The target is a DUF2267 domain-containing protein, with this sequence: MTLFEQITESRSQARREHGNKAVQLLGLVIGEVNQSRATDDESVRKVILSLMKGINDRIENKYTSEDLVEALKEKEMLSKFLPQEITVDQFNSIVNGKELMDIHRLVGPNINVLAGKLMGRISAGVKDGRWTVAKPKEMKKEIESYVIAALETIGV

The starting design is a 77-residue helical minibinder: SVMDELKAELRAKRKEAKKLKPTSEDRDKLYDIAFDLVASARRLERAMEKYGASPESEKLAEDFMKAHKKVFRKGLA

Predicted complex (target, then binder):
Amino acid sequence: MTLFEQITESRSQARREHGNKAVQLLGLVIGEVNQSRATDDESVRKVILSLMKGINDRIENKYTSEDLVEALKEKEMLSKFLPQEITVDQFNSIVNGKELMDIHRLVGPNINVLAGKLMGRISAGVKDGRWTVAKPKEMKKEIESYVIAALETIGV
Amino acid sequence: SVMDELKAELRAKRKEAKKLKPTSEDRDKLYDIAFDLVASARRLERAMEKYGASPESEKLAEDFMKAHKKVFRKGLA
């Protein structure tokens, strides 16, 4: 079952349960997907992630508990259609020290090449729908910091 | 507490690395432990930037980095 089919079925279920807000939110997703003219899982995930970014911005800027509760409900609802989110603090659940050293043996002590290959492992999972990355620019910078630390230790 | 959990992690990683030798079988484990140690130090540093540092949190971050270097150098031996 494709992601678009899962969203469509979830909207139908929400309508049967009289969940008006869920029907509206999932309808917005379906409408955005239709406007994009692409219903493959990667394209649908991009639509959901774009809406999620707006929801997260609203959570950070909400003034009342009612507005915050609404945004959190929207976030919870859309998160069900996304794979696990990997934060900057969790990138070592995907790449490890063995992989860094395997790459280093092949390409030598080039920070940009090493960090790029490690980040490539993470980006492949995003493309394949295995995880999402909350802050990809920050993730890349953090990977560069680990590579720098490793190269400094190797050089000693 | 979070600080107590981090201190326990550091002790466990140091203990695990102490048992390993720079052999081909154990070398990858040493690299993975060293990588996890610097990851914990970086997480703590980001938390200190956001919420403020204390002498205790600064010392702990330094201890993670010291352990990282020691474990990684053992893997390189």

The site has a hydrophobic middle, formed by target residues Met101, Tyr146, Ala150 and Ile154, with acidic Asp89 and Glu142 at one end and basic Lys98 and Arg105 at the other. The binder lays its second helix across this surface, while its third helix meets the target around Thr153. All structures here are computed, and each outcome reflects a predicted interface score rather than a measured affinity. Every variant is built on the current lead, initially the starting design, and compared with it.

## Arg43→Thr and Arg46→Ala

Both binder arginines sit on the second helix. Arg43 touches target Asp89, while Arg46 rests against Val88 and forms salt bridges with Asp89 and Glu142. Replacing them brings a large predicted loss, and the binder can no longer be placed reliably. Removing positive charge opposite the acidic patch is a plausible cause.

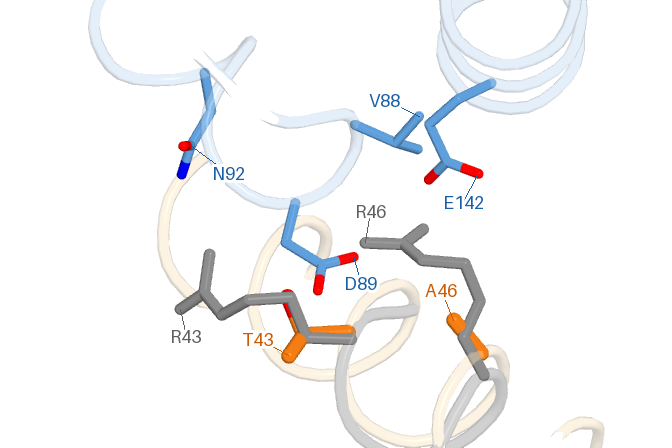
Arg43→Thr and Arg46→Ala, with old side chains in gray, new ones in orange, and target Val88, Asp89, Asn92 and Glu142 in blue. Each close-up shows one of several predicted models, with close polar atoms joined by dashes; a bond that most other predictions lack is treated as absent in the text.

## Lys29→Glu

Binder Lys29, on the second helix, has no consistent contact with the target. Reversing its charge proves far inferior by the score and leaves the binding pose uncertain. Direct contacts do not explain this.

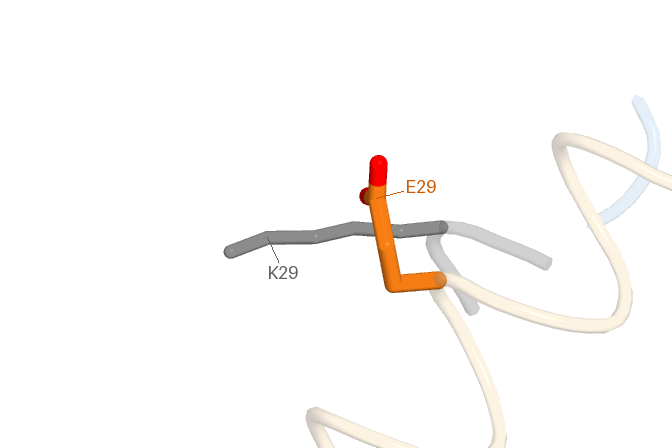
Lys29→Glu, with no target residue near enough to draw.

## His68→Arg

On the binder's third helix, His68 only grazes target Ala149 and Thr153. Arginine gives a predicted gain, and this variant becomes the current lead. Arg68 lies against Thr153 and hydrogen-bonds to it, probably helped by its longer, more flexible side chain. Binder Phe35 also shifts its contacts, leaving target Phe91 and Asn92 and gaining Leu100, Met101 and Ala150.

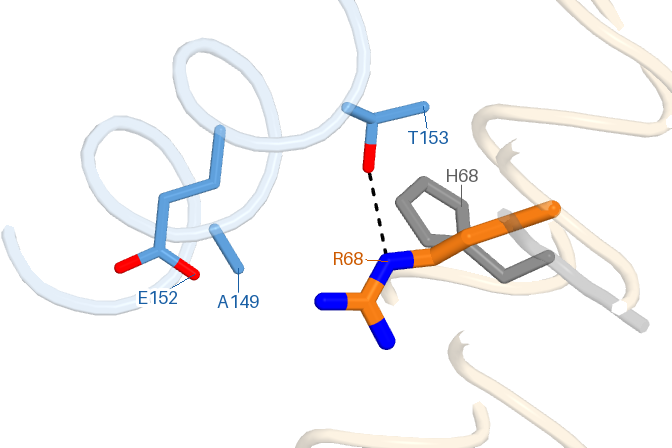
His68→Arg beside target Ala149, Glu152 and Thr153.

## Glu9→Lys

Glu9 belongs to the binder's first helix and makes no steady contact across the interface. This charge reversal leaves the score about level and is not kept. Lysine finds no target partner either, which may be why it matters so little.

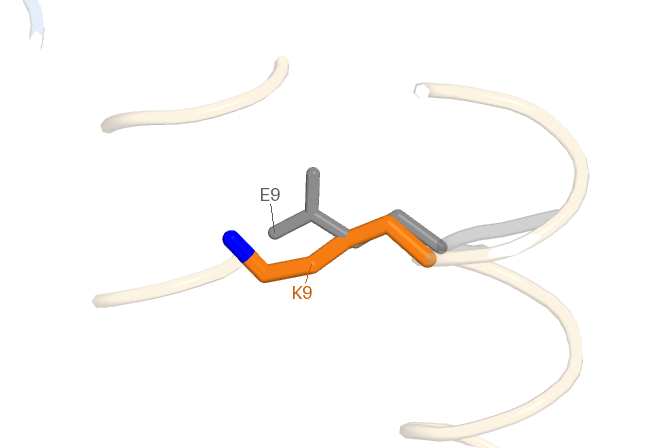
Glu9→Lys, with no target residue in drawing range.

## Phe35→Trp and Arg42→Ser

Binder Phe35 nestles among target Gly97, Leu100, Met101, Ala150 and Ile154. Farther along the second helix, Arg42 touches target Ser145 and Tyr146 and forms a salt bridge with Glu142. The variant is far inferior by the score, with no dependable pose. Tryptophan may be too bulky for the hydrophobic patch, or serine too small to cover Tyr146, but the effects cannot be separated.

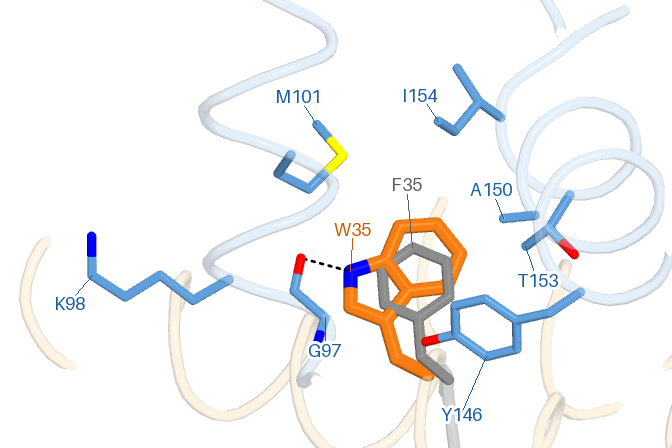
Phe35→Trp among target residues including Gly97, Met101, Tyr146, Ala150 and Ile154.

## Pro55→Glu and Arg68→Tyr

In the third helix, binder Pro55 has no regular target partner, while Arg68 hydrogen-bonds to target Thr153. A large predicted loss follows. Glu55 stays out of contact, Tyr68 bonds instead to the backbone of target Ala149 and Ala150, and binder Phe35 loses Met101, Ala150 and Ile154. The rigid ring may unsettle the central packing, although the proline substitution could also contribute.

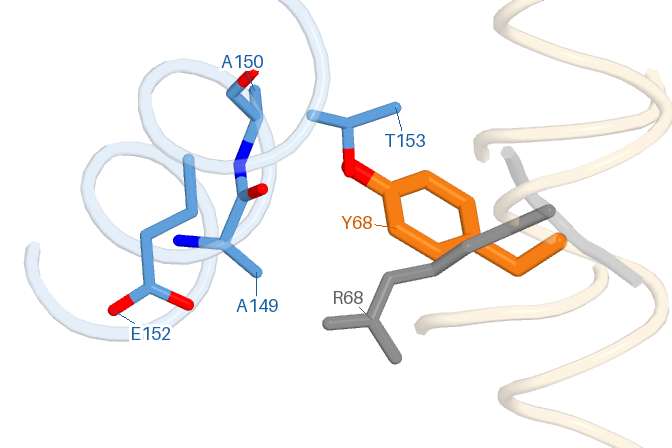
Arg68→Tyr near target Ala149, Ala150, Glu152 and Thr153.

## Asp28→Glu and Lys69→Asn

Binder Asp28 rests against target Lys98, and binder Lys69 brushes Glu152 and Thr153. The pair is roughly neutral by the score, so the current lead stands. Glu28 preserves both the charge and the Lys98 contact. Binder Asn69 and Arg73 now reach target Val156, apparently to little effect.

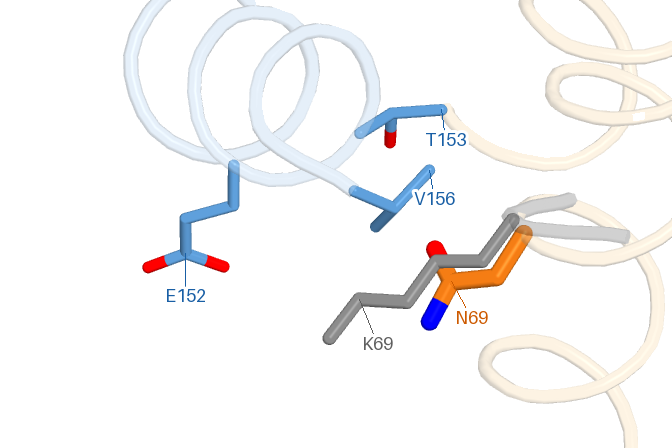
Lys69→Asn with target Glu152, Thr153 and Val156.

## Arg43→Gln

This substitution takes the charge off binder Arg43, which touches target Asp89. There is no clear predicted gain or loss, and arginine stays. Glutamine still meets Asp89, suggesting that a neutral polar side chain is enough here.

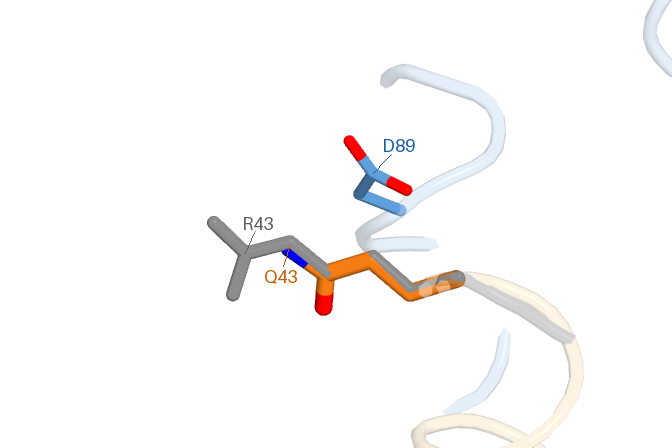
Arg43→Gln opposite target Asp89.

## Ile33→Thr and Lys70→Glu

Neither Ile33 on the binder's second helix nor Lys70 on its third steadily touches the target. Changing both produces a large predicted loss. The new residues also stay off the interface, yet the pose shifts. The binder's first helix reaches target Glu152 and Thr153, while hydrogen bonds to Gly97 and Asn92 disappear. An indirect effect on helix packing or charge balance is possible.

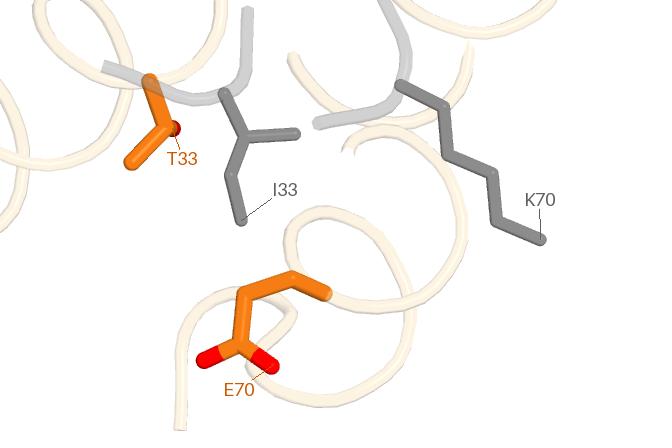
Ile33→Thr and Lys70→Glu, with no target residue close enough to show.

## Val38→Thr and Arg43→Lys

Binder Val38 sits against target Tyr146, Ala149 and Ala150, and Arg43 against Asp89. The variant scores about even and is set aside. Threonine, shaped much like valine, keeps those neighbors and adds a hydrogen bond to target Thr153, while lysine still reaches Asp89. The new bond may only repay the cost of taking a hydroxyl out of water.

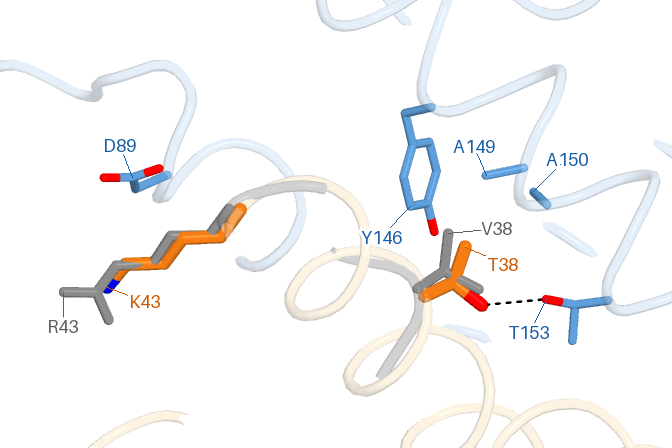
Val38→Thr and Arg43→Lys with target Asp89, Tyr146, Ala149, Ala150 and Thr153.

## Phe35→Ile and Phe72→Leu

Both binder rings contact target Met101 and Ile154, with Phe35 also reaching Leu100 and Phe72 touching Thr153. The aliphatic pair is inferior by the score. Ile35 keeps much of its patch and gains Tyr146 but misses Leu100, while Leu72 retains only Thr153. Binder Tyr31 loses Met101 too. Together, the smaller side chains seem to cover the hydrophobic middle less well.

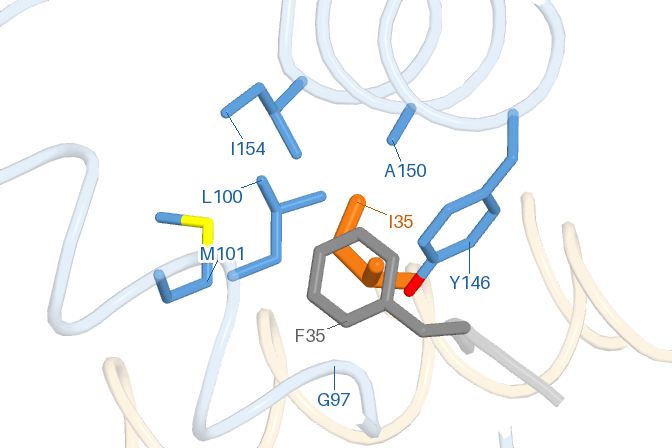
Phe35→Ile amid target Gly97, Leu100, Met101, Tyr146, Ala150 and Ile154.

## Arg42→Gln and Arg43→His

These adjacent binder arginines face the acidic patch, Arg42 pairing with target Glu142 and Arg43 touching Asp89. The result is a large predicted loss. Gln42 trades the salt bridge for hydrogen bonds and loses Ser145, while His43 stays beside Asp89. Shedding both charges at once may be costly, and binder Val38 and Arg68 also give up some packing.

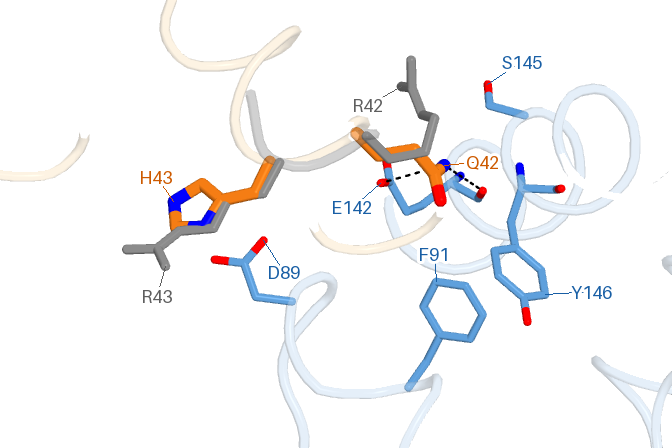
Arg42→Gln and Arg43→His facing target Asp89, Phe91, Glu142, Ser145 and Tyr146.

## Asp28→Val and Arg46→Lys

Binder Asp28 meets target Lys98 at one end of the site, and Arg46 bridges Asp89 and Glu142 at the other. This variant is far inferior by the score, and its placement is too uncertain to read contacts from. Lysine may not reproduce arginine's reach and forked hydrogen bonding, or valine may be a poor neighbor for Lys98.

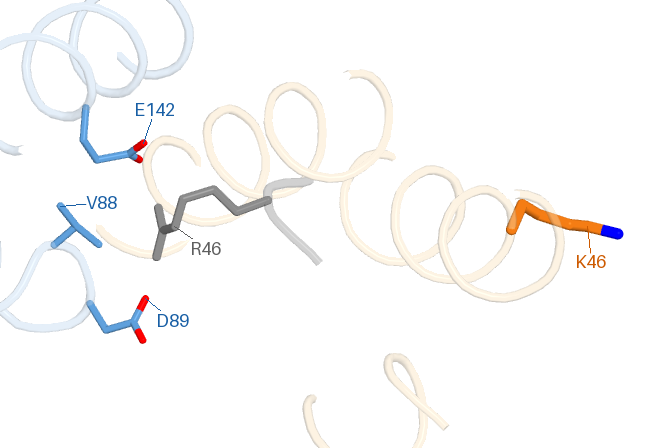
Arg46→Lys near target Val88, Asp89 and Glu142, with the variant overlaid on the earlier design's pose.

## Asp28→Asn

Here binder Asp28, next to target Lys98, becomes a neutral amide of similar size. The score is essentially unchanged, and aspartate is retained. Asn28 holds the same contact, so a negative charge appears optional.

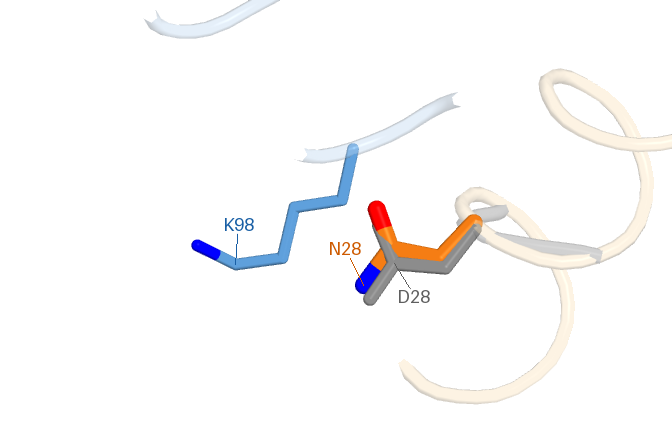
Asp28→Asn beside target Lys98.

## Arg73→Gln

In the current lead, Arg73 on the third helix has no lasting target contact. Glutamine comes out about equal by the score and is not adopted. It also leaves the target untouched, consistent with a peripheral role.

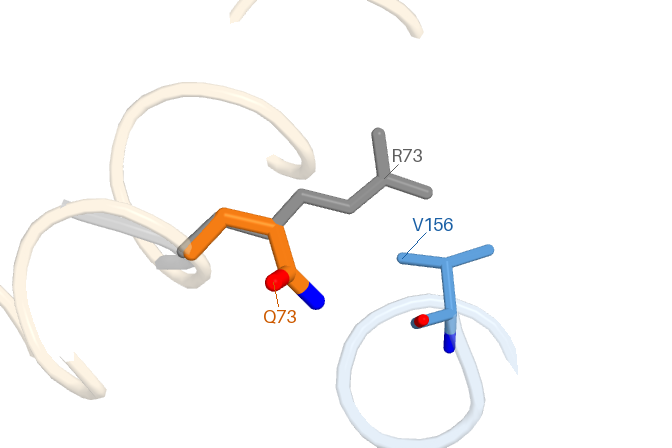
Arg73→Gln near target Val156.

## Arg43→Gln and Arg46→Gln

Both binder arginines contact target Asp89, and Arg46 also engages Val88 and Glu142. Turning them into glutamines is a predicted loss. Gln43 now only skims Asp89, and Gln46 offers a hydrogen bond to Glu142 in place of the salt bridges. Since Arg43→Gln alone is neutral, the loss points to Arg46, at least when its neighbor is also uncharged.

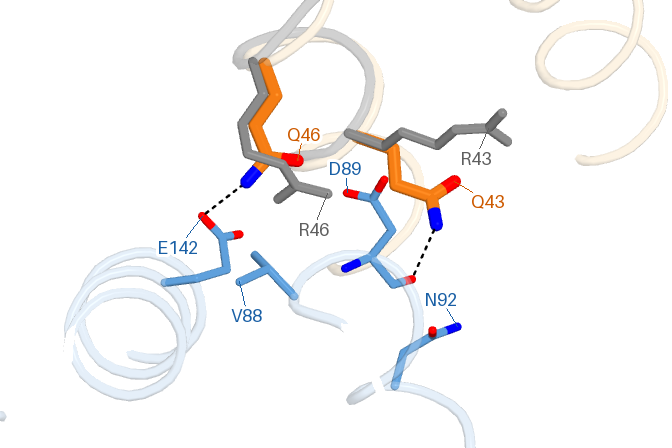
Arg43→Gln and Arg46→Gln with target Val88, Asp89, Asn92 and Glu142.

## Tyr31→Leu and Arg42→Thr

Binder Tyr31 covers target Gly97 and Met101, while Arg42 lies along Ser145 and Tyr146 and pairs with Glu142. The variant roughly ties the current lead and is not carried forward. Leu31 keeps tyrosine's contacts, and Thr42 hydrogen-bonds to Glu142 while still touching Ser145 and Tyr146. The salt bridge at position 42 therefore looks dispensable when that packing survives.

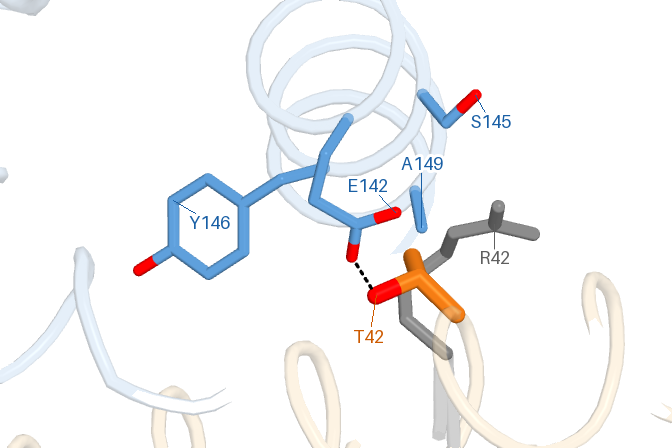
Arg42→Thr beside target Glu142, Ser145, Tyr146 and Ala149.

## Arg42→Ile and Phe72→Met

Binder Arg42, the partner of target Glu142, becomes hydrophobic, and Phe72, which touches Met101, Thr153 and Ile154, becomes more flexible. The combination is superior by the score and takes over as the current lead.

Ile42 fits against target Val88 as well as Glu142, Ser145 and Tyr146. Met72 keeps the ring's contacts and adds Val156. Broader hydrophobic coverage plausibly outweighs the salt bridges lost between position 42 and Glu142 and between binder Arg46 and Asp89, though neither substitution can be credited alone.

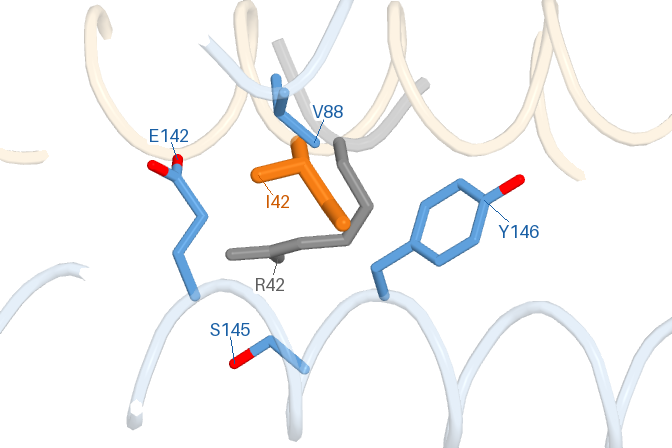
Arg42→Ile among target Val88, Glu142, Ser145 and Tyr146.

## Asp32→Glu and Met65→Leu

Binder Asp32 hydrogen-bonds to the backbone of target Gly97 and, through its own backbone, to Asn92. Binder Met65 just brushes Glu152. The substitutions yield a predicted loss and are dropped. Glu32 leans on Gly97, Lys98 and Met101 without those bonds, binder Asp36 loses its bond to Asn92, and Leu65 makes no steady contact. Glutamate's extra length may spoil a close polar fit, although it is not tested alone.

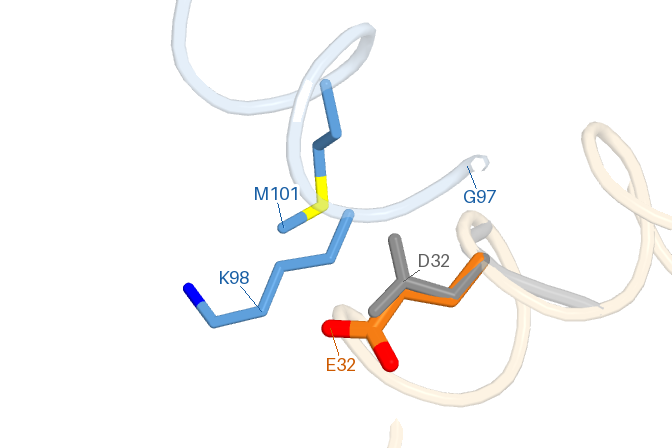
Asp32→Glu near target Gly97, Lys98 and Met101, with the old binder overlaid on the new pose.

## What the target wants

The best design carries His68→Arg, Arg42→Ile and Phe72→Met. It is far superior to the start by the score, and its interface is predicted with confidence.

Its sequence is: SVMDELKAELRAKRKEAKKLKPTSEDRDKLYDIAFDLVASAIRLERAMEKYGASPESEKLAEDFMKARKKVMRKGLA

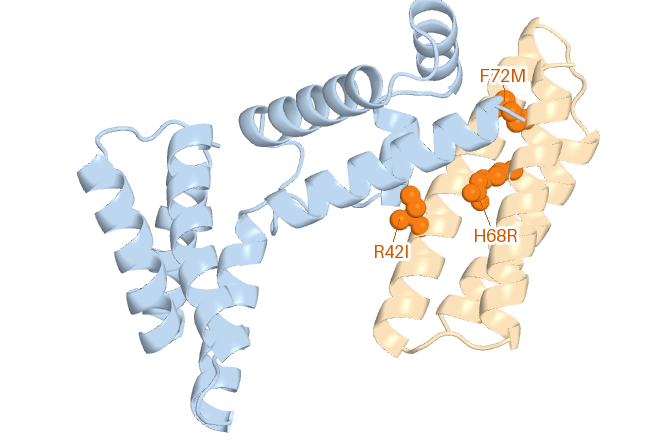
The final complex, with the target in pale blue, the binder in pale orange, and side chains that differ from the start as orange spheres.

The predictions favor broad hydrophobic coverage of the site. That means binder Phe35 against target Leu100, Met101 and Ile154, a valine-sized residue at 38, isoleucine at 42 between Val88 and Tyr146, and methionine at 72 reaching Val156. Around this core, they favor Arg68 bonded to target Thr153, the only gain traced to a single substitution, along with Arg46 facing Glu142 and the short Asp32 bonded to the Gly97 backbone. Binder positions 28, 31, 43 and 73 each tolerate some change.

The predictions argue against replacing Arg46, resizing Phe35, lengthening Asp32, or placing serine or glutamine at 42 or tyrosine at 68, though all of that evidence comes from paired substitutions. Positions outside the interface also deserve care, since Lys29→Glu alone and Ile33→Thr with Lys70→Glu both bring large predicted losses.